Editing a minibinder against a Burkholderia DUF4087 protein

A tryptophan on a strand, with two prolines and several polar residues not far off in the surrounding loops, stood out on the surface studied here. It belonged to the target, a DUF4087 domain-containing protein from an unclassified Burkholderia, and the sequence used may be just one domain of that protein.

Target sequence: MKIARTRCAMWVLGAALALTTAAEAAAAPVKRCGWLENPTPANWWLVDKDGSWTLSTMGNEPVPGLDEMPDMSTQGWVVTNAEEHGYGCACLDLEIDPHSREVTRIVAAKPLPLKRCKADKTLPAP

The starting minibinder, 83 residues long: MKILVFKKTENLAYLAYYSPEKKAYYVSFLIKTPEPVIESVKLKNKEKLEKLIEVLLEVDEDLKNGIEFDEEKFMKKVEEVLK

A model of the two together, with the target as the first chain:
């Protein structure tokens, strides 16, 4: 079926064929790098130059993809609490709802050496 | 980590998982008392994981029935699981 635009001529009272296009923009993952924090059980945040991004809170279902993260301690991890709770440096690829600022999925995660975050002046202290 | 179970009730939440890197099972839990208890316990095998979950569910049942949380009793039961 051909899609055609209706053009009015001076003499034409006729059927209008409207070209309608509907495009749903898919949110692309955004790479964010900063302090990956797990200070207490089941509480996970990424803190970057734009603030804090919630990945998990105790008592709520984890953001999809949390269980697919590799071992994030391989490049340095500072233990601040029991059972290896603490923080490290990382880049995460996140799907984020721009209206709510909610992280909806962790697409990828890569541990970074602690010095990367320590040297980054845009980051707060961990 | 490989998530095995997530459960949430009025009085309790827990997340059970296996860490291939640590070769160990974990339960992270919240007991929703006025002074909330948030802890993570490392377990060497699935049998102990299941026993810990049973202890947590007993606490949840107690709280549902208005029985006050007994932290000392709870910690003793956890220690017995870990033996």
């Amino acid at each position: 079926m051909k899609i055609a635009r209706t053009r009015c001529a001076m003499w034409v009272l006729g059927a209008a064929l409207a070209l309608t296009t509907a495009a749903e923009a898919a949110a692309a993952p955004v790479k964010r790098c900063g302090w990956l924090e797990n200070p207490t059980p089941a509480n996970w945040w990424l803190v970057d130059k734009d603030g804090s991004w919630t990945l998990s809170t105790m008592g709520n279902e984890p953001v999809p993809g949390l269980d697919e993260m590799p071992d994030m301690s391989t490049q340095g991890w500072v233990v601040t609490n029991a059972e290896e709770h603490g923080y490290g440096c990382a880049c995460l690829d996140l799907e984020i709802d721009p209206h709510s600022r909610e992280v909806t999925r962790i697409v990828a995660a890569k541990p970074l050496p602690l010095k990367r975050c320590k040297a980054d002046k845009t980051l707060p202290a961990p | 980590m490989k998530i095995l179970v997530f459960k949430k009730t009025e009085n309790l939440a827990y997340l059970a998982y296996y860490s291939p890197e640590k070769k160990a099972y974990y339960v992270s839990f919240l007991i929703k008392t006025p002074e909330p208890v948030i802890e993570s316990v490392k377990l060497k095998n699935k049998e102990k994981l299941e026993k810990l979950i049973e202890v947590l569910l007993e606490v949840d049942e107690d709280l549902k029935n208005g029985i006050e949380f007994d932290e000392e009793k709870f910690m003793k039961k956890v220690e017995e699981v870990l033996k």

Every structure and binding effect described here was computed rather than measured. Each design was made by editing the template, meaning the best binder up to that point, and was compared with it. Edited positions always belong to the binder.

Design 1. The edit Y14→L replaced a tyrosine on the binder's second strand with a smaller, aliphatic side chain. The starting binder could not be placed reliably on the target, so Y14 had no assignable contacts. Computed against the template, the edit was negative for binding. The variant's position was also uncertain, leaving no contacts to explain the result, and Y14 stayed.

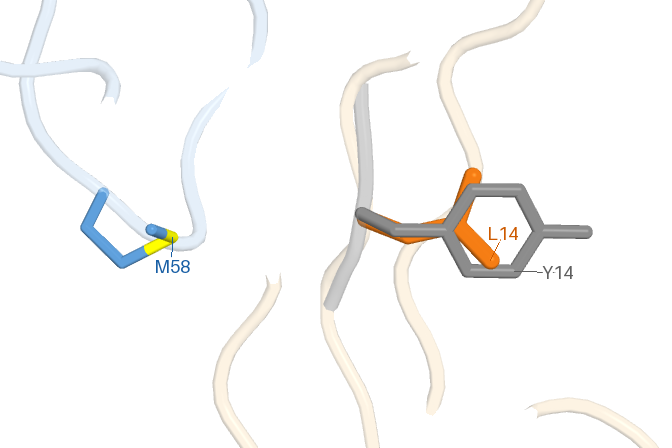
The Y14→L edit is shown with target M58, with the old side chain in gray, the new one in orange and target residues in blue. In every panel, a dashed line is a polar contact in that particular model; a bond that most other predictions lack is treated as absent in the text.

Design 2. On the third strand, S28→Q lengthened a small polar residue whose partners were likewise unknown. The binder bearing it was predicted to stick to the target less well than the template. No dependable complex emerged, so the structure could not show whether glutamine's extra length was responsible. The edit was dropped.

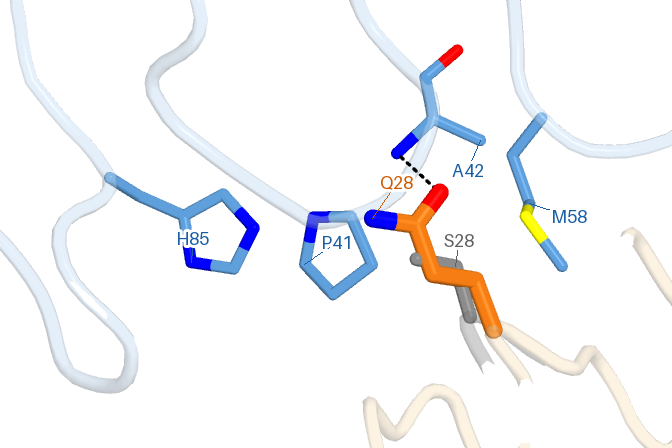
The S28→Q edit is shown with target P41, A42, M58 and H85.

Design 3. M1→E/S40→Y put an acid in the binder's opening loop and an aromatic ring on its fourth strand. Neither original residue could yet be assigned a contact. In the modelled complex, the pair was an affinity-reducing change. The binding arrangement remained unresolved, the effects of the two edits could not be separated, and neither was kept.

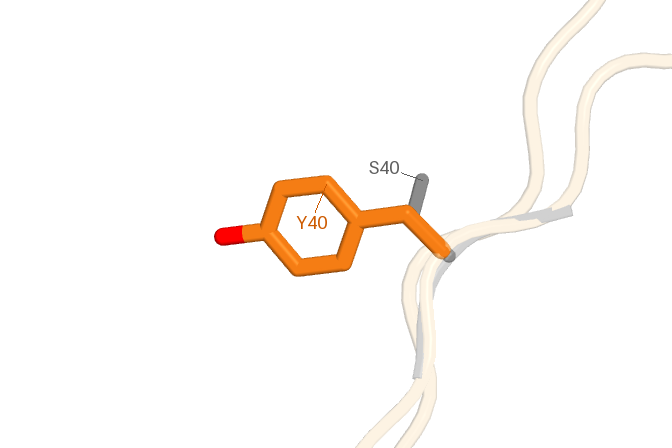
The S40→Y edit is shown with the old binder laid onto the new pose and no target residue near enough to draw.

Design 4. I38→Y exchanged a branched hydrophobic residue on the fourth strand, with no established partners, for tyrosine. The edit was predicted to make the binder more potent at binding the target, and this design became the template. The binder now had a well-defined position. Y38 lay against target P41 and M58 and formed hydrogen bonds to the backbone of P41 and to target N43. Tyrosine probably suited this patch because its ring could cover nonpolar surface while its hydroxyl reached polar groups, a combination isoleucine cannot offer.

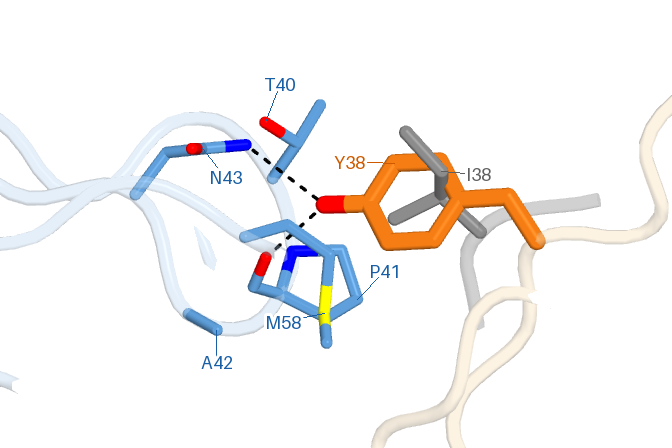
The I38→Y edit is shown with target T40, P41, A42, N43 and M58.

Design 5. Y38→M put a flexible, sulfur-containing chain in place of the tyrosine that engaged target P41, N43 and M58. Relative to the template, the edit was predicted to disfavor complex formation. The binder could no longer be placed with confidence. Since both methionine and isoleucine fell short of tyrosine, hydrophobicity alone seemed insufficient here, although the contributions of ring and hydroxyl were not separated. Y38 was retained.

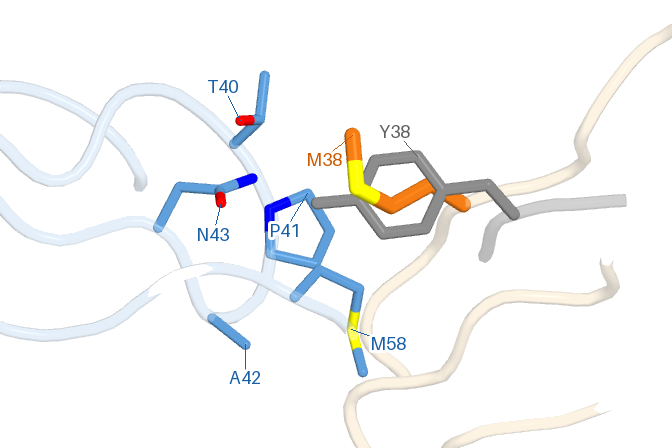
The Y38→M edit is shown with target T40, P41, A42, N43 and M58.

Design 6. K8→R swapped one positive side chain for another on the first strand. The lysine had rested against target G59, with hydrogen bonds to that glycine's backbone and to target N60. In the prediction, the edit seemed to hurt binding badly. The variant had no reliable binding geometry, and K8 stayed. Because the charge was unchanged, a plausible explanation was that arginine's broad, flat tip fitted this target loop less well than lysine's compact amine.

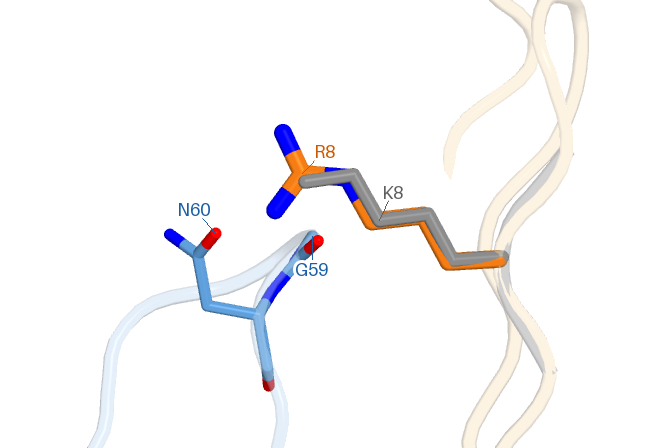
The K8→R edit is shown with target G59 and N60, the variant laid onto the earlier design's pose.

Design 7. Also on the first strand, K2→H replaced a lysine that only grazed target D67. The computed outcome was negative for binding compared with the template. The binder's placement became uncertain, and the edit was discarded. Histidine is shorter and mostly uncharged at neutral pH, so it may have given up some attraction to the aspartate, though so faint a contact was thin evidence.

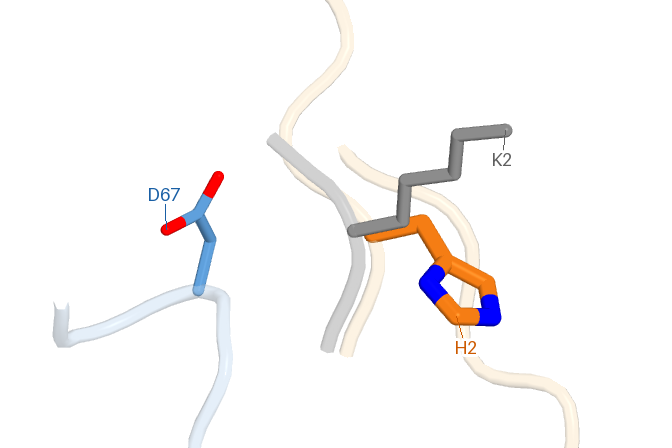
The K2→H edit is shown with target D67.

Design 8. K32→Y introduced a ring into a binder loop where lysine had made no lasting contact with the target. The binder bearing it was predicted to stick far better than the template, and took over that role. Yet Y32 merely brushed target G59, too little to explain so large a gain. An effect on the shape of the binder's own loop was possible but unproven.

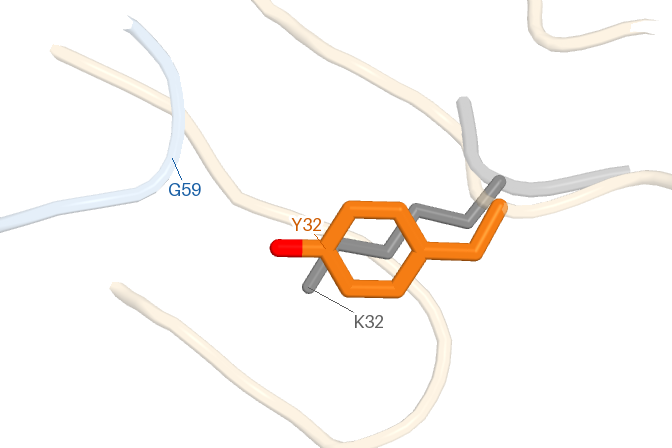
The K32→Y edit is shown with target G59.

Design 9. E21→N/S28→D removed an acid from a loop and added one to the third strand. E21 had leaned against target D71, bringing two negative charges together, while S28 had lightly touched target P41, A42 and M58. The pair was modelled as an affinity-enhancing change, and both edits entered the template. N21 kept the contact with D71, presumably without the repulsion. D28 settled against P41 and hydrogen-bonded to the backbone of A42, a job well suited to a short side chain that accepts hydrogen bonds. Elsewhere, binder S40 gained contact with target E83, binder Y26 lost its hydrogen bond to E83, and binder A13 eased away from target G59. Neither edit was tested alone, so neither could take the credit.

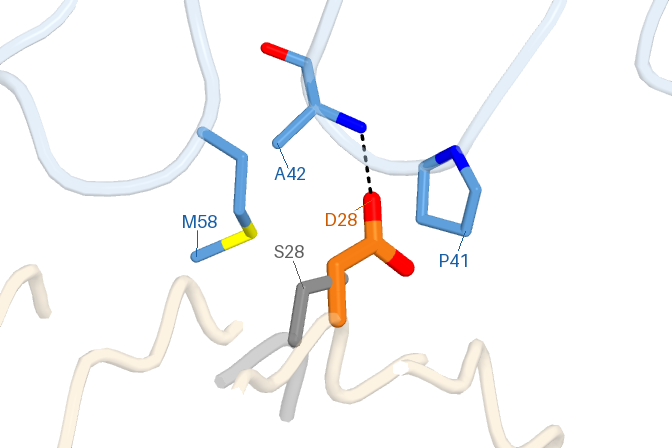
The S28→D edit is shown with target P41, A42 and M58.

Design 10. L15→A trimmed to a methyl group the second-strand leucine that sat against target P62. This was predicted to render the binder far less potent at binding the target. The complex lost its defined arrangement, and L15 was kept. Alanine was probably too short to reach the proline's nonpolar ring, and it may also have loosened the binder's own packing.

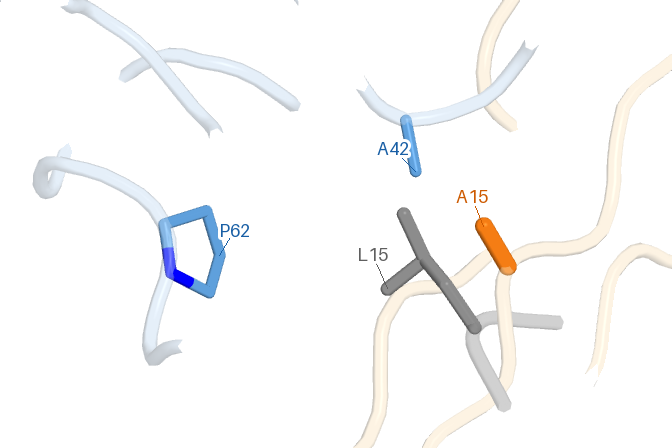
The L15→A edit is shown with target A42 and P62.

Design 11. Farther along the second strand, S19→Y enlarged a serine that had no consistent target partner. Relative to the template, the edit was predicted to favor complex formation strongly, and it was carried forward. Y19 reached target D71, binder M1 gained contact with target D67, and binder K22 lost contact with target E84. The larger side chain likely bridged a gap that serine could not, and the accompanying shifts may have contributed.

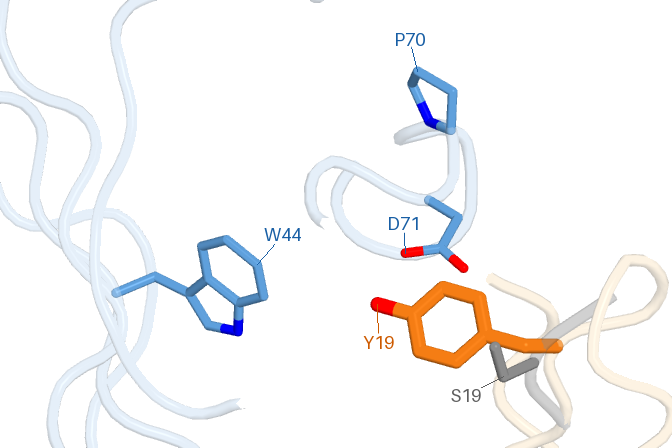
The S19→Y edit is shown with target W44, P70 and D71.

Design 12. I3→M/K8→N changed two first-strand residues. I3 had nestled among target P62, L66 and D67, and K8 in this template lay against target G59. The computed verdict was that the pair seemed to hurt binding, so it was set aside. M3 kept the same neighbors, N8 touched G59 and hydrogen-bonded to its backbone, and binder K22 gained a salt bridge with target E84. These contacts did not explain the loss or reveal which edit caused it.

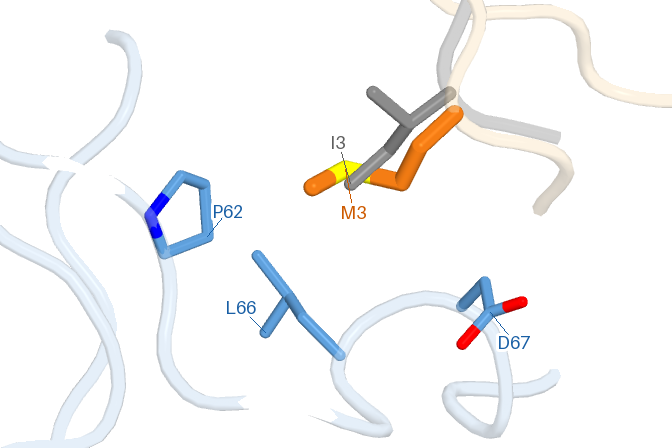
The I3→M edit is shown with target P62, L66 and D67.

Design 13. D28→Y/Y38→N altered two residues that shared target P41. D28 also hydrogen-bonded to the backbone of target A42, while Y38 touched target T40 and M58 and hydrogen-bonded to N43 and the P41 backbone. Computed against the template, the pair was strongly negative for binding. No trustworthy placement remained, and both edits were rejected. Tyrosine may have crowded position 28, or asparagine may have left the nonpolar surface beside position 38 uncovered, or both.

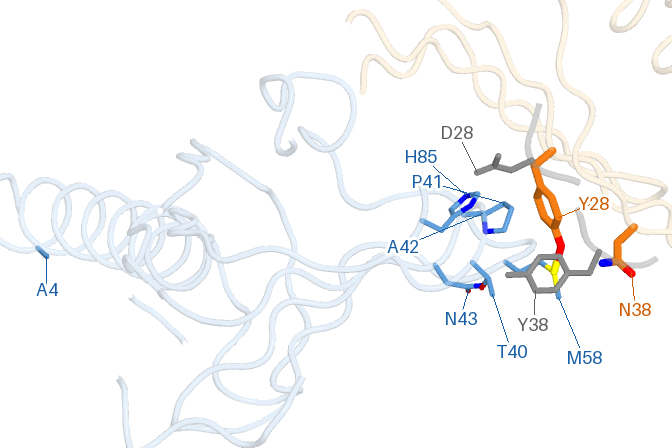
The D28→Y/Y38→N edits are shown with target residues including T40, P41, A42, N43, M58 and H85.

Design 14. M1→H/V37→L edited the opening loop and the fourth strand. M1 had lain against the target's tryptophan, W44, and its helical residues L66 and D67, with a backbone-to-backbone hydrogen bond to target M69. V37 had no persistent target contact. The binder bearing both edits was expected to stick far less well than the template, which stayed unchanged. The variant could not be positioned reliably. Losing methionine's flexible, nonpolar chain was a plausible cause, but leucine also favors strands less than valine does, and the two effects were not separated.

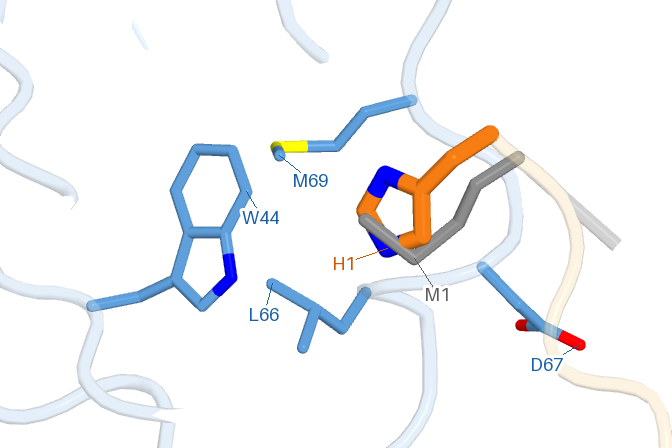
The M1→H edit is shown with target W44, L66, D67 and M69.

Design 15. Y32→Q replaced the loop tyrosine that skimmed target G59 with a flexible amide. The variant was predicted to be an affinity-reducing change, and Y32 remained. Q32 found no stable partner on the target, although binder K22 gained a salt bridge with target E84. Tyrosine had now outperformed both lysine and glutamine, suggesting that its ring mattered in a way the contacts did not capture.

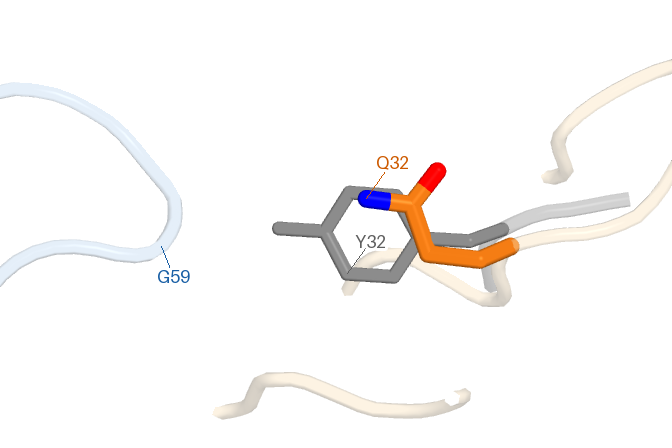
The Y32→Q edit is shown with target G59.

Design 16. E39→M removed the charge from a fourth-strand residue in marginal contact with target P41. In the model, this left the binder neither more nor less potent at binding the target. M39 met P41 just as faintly, suggesting that this side chain contributed little to the interface. The template kept E39.

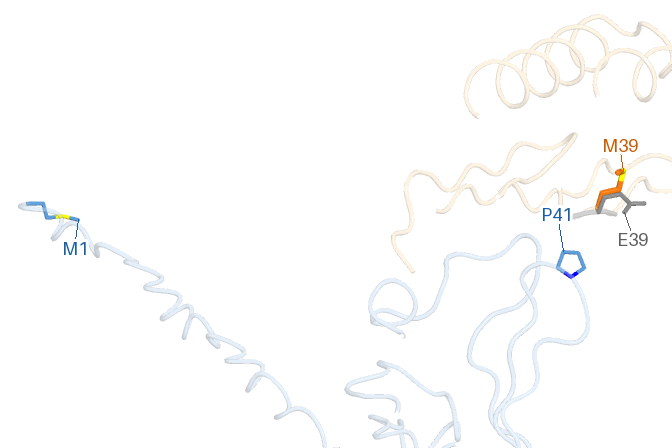
The E39→M edit is shown with the target's M1 and P41.

Design 17. A13→V/E39→L enlarged a second-strand alanine that grazed target M58 and G59, and put leucine in place of the glutamate at the fringe of target P41. Relative to the template, the pair was predicted to leave complex formation essentially unaffected, and it was not adopted. V13 made fuller contact with M58 and G59, while L39 remained marginal. Binder F6 lost contact with target G59, and binder K22 gained a salt bridge with target E84, so gains and losses may have cancelled.

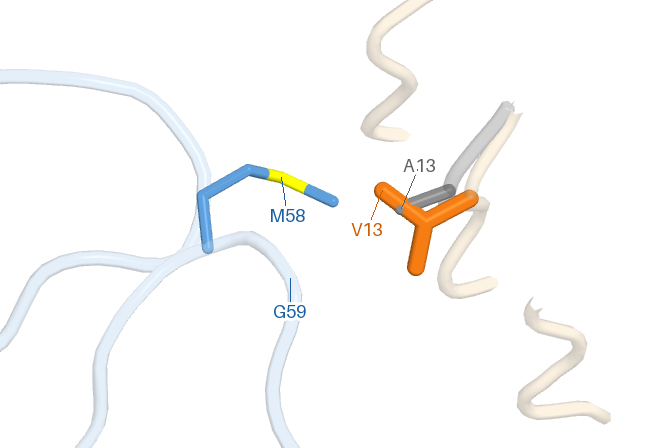
The A13→V edit is shown with target M58 and G59.

The best binder overall was design 11, which carried S19→Y/E21→N/S28→D/K32→Y/I38→Y. It was predicted to bind far better than the starting design, with a confidently modelled interface.

Final sequence: MKILVFKKTENLAYLAYYYPNKKAYYVDFLIYTPEPVYESVKLKNKEKLEKLIEVLLEVDEDLKNGIEFDEEKFMKKVEEVLK

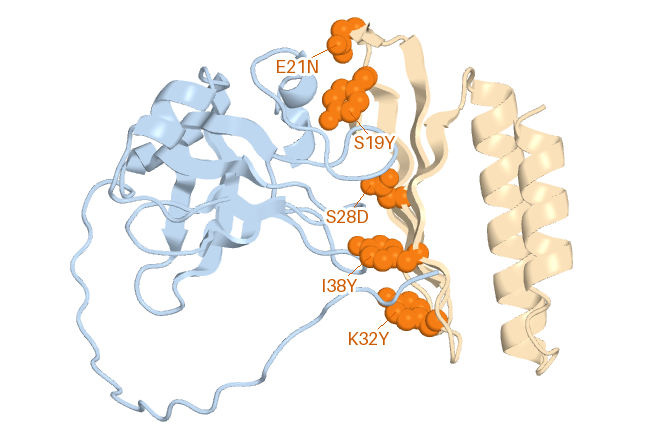
The whole final complex is shown with the target in pale blue, the binder in pale orange and the side chains that differ from the start as orange spheres.

Around target P41, the predictions favored side chains that combined close packing with hydrogen bonding. Tyrosine at binder position 38 had the clearest support, covering target T40, P41 and M58 while bonding to N43 and the P41 backbone. Binder D28 added a hydrogen bond to the backbone of target A42, with binder L30 against target M58 and binder S40 against target P41 and E83. Near target D71, the favored design offered tyrosine at 19, neutral asparagine at 21 and lysine at 22. N21 hydrogen-bonded to D71, and K22 formed a salt bridge with it and a hydrogen bond to target S73. N21 and D28 were supported only as a pair.

Nonpolar binder side chains carried much of the remaining interface: M1 against target W44, L66 and D67, I3 against target P62, L66 and D67, F6 along the target loop from G59 to P62, and L15 on P62. The predictions also favored lysines at binder positions 2 and 8 and, for unclear reasons, tyrosine at 32, while position 39 tolerated the substitutions tried. They argued against arginine at 8, histidine at 2, alanine at 15 and replacing the tyrosine at 32 or 38. More tentatively, because the evidence came from paired edits, they argued against an acid facing target D71, a bulky residue at binder position 28 and the loss of binder M1.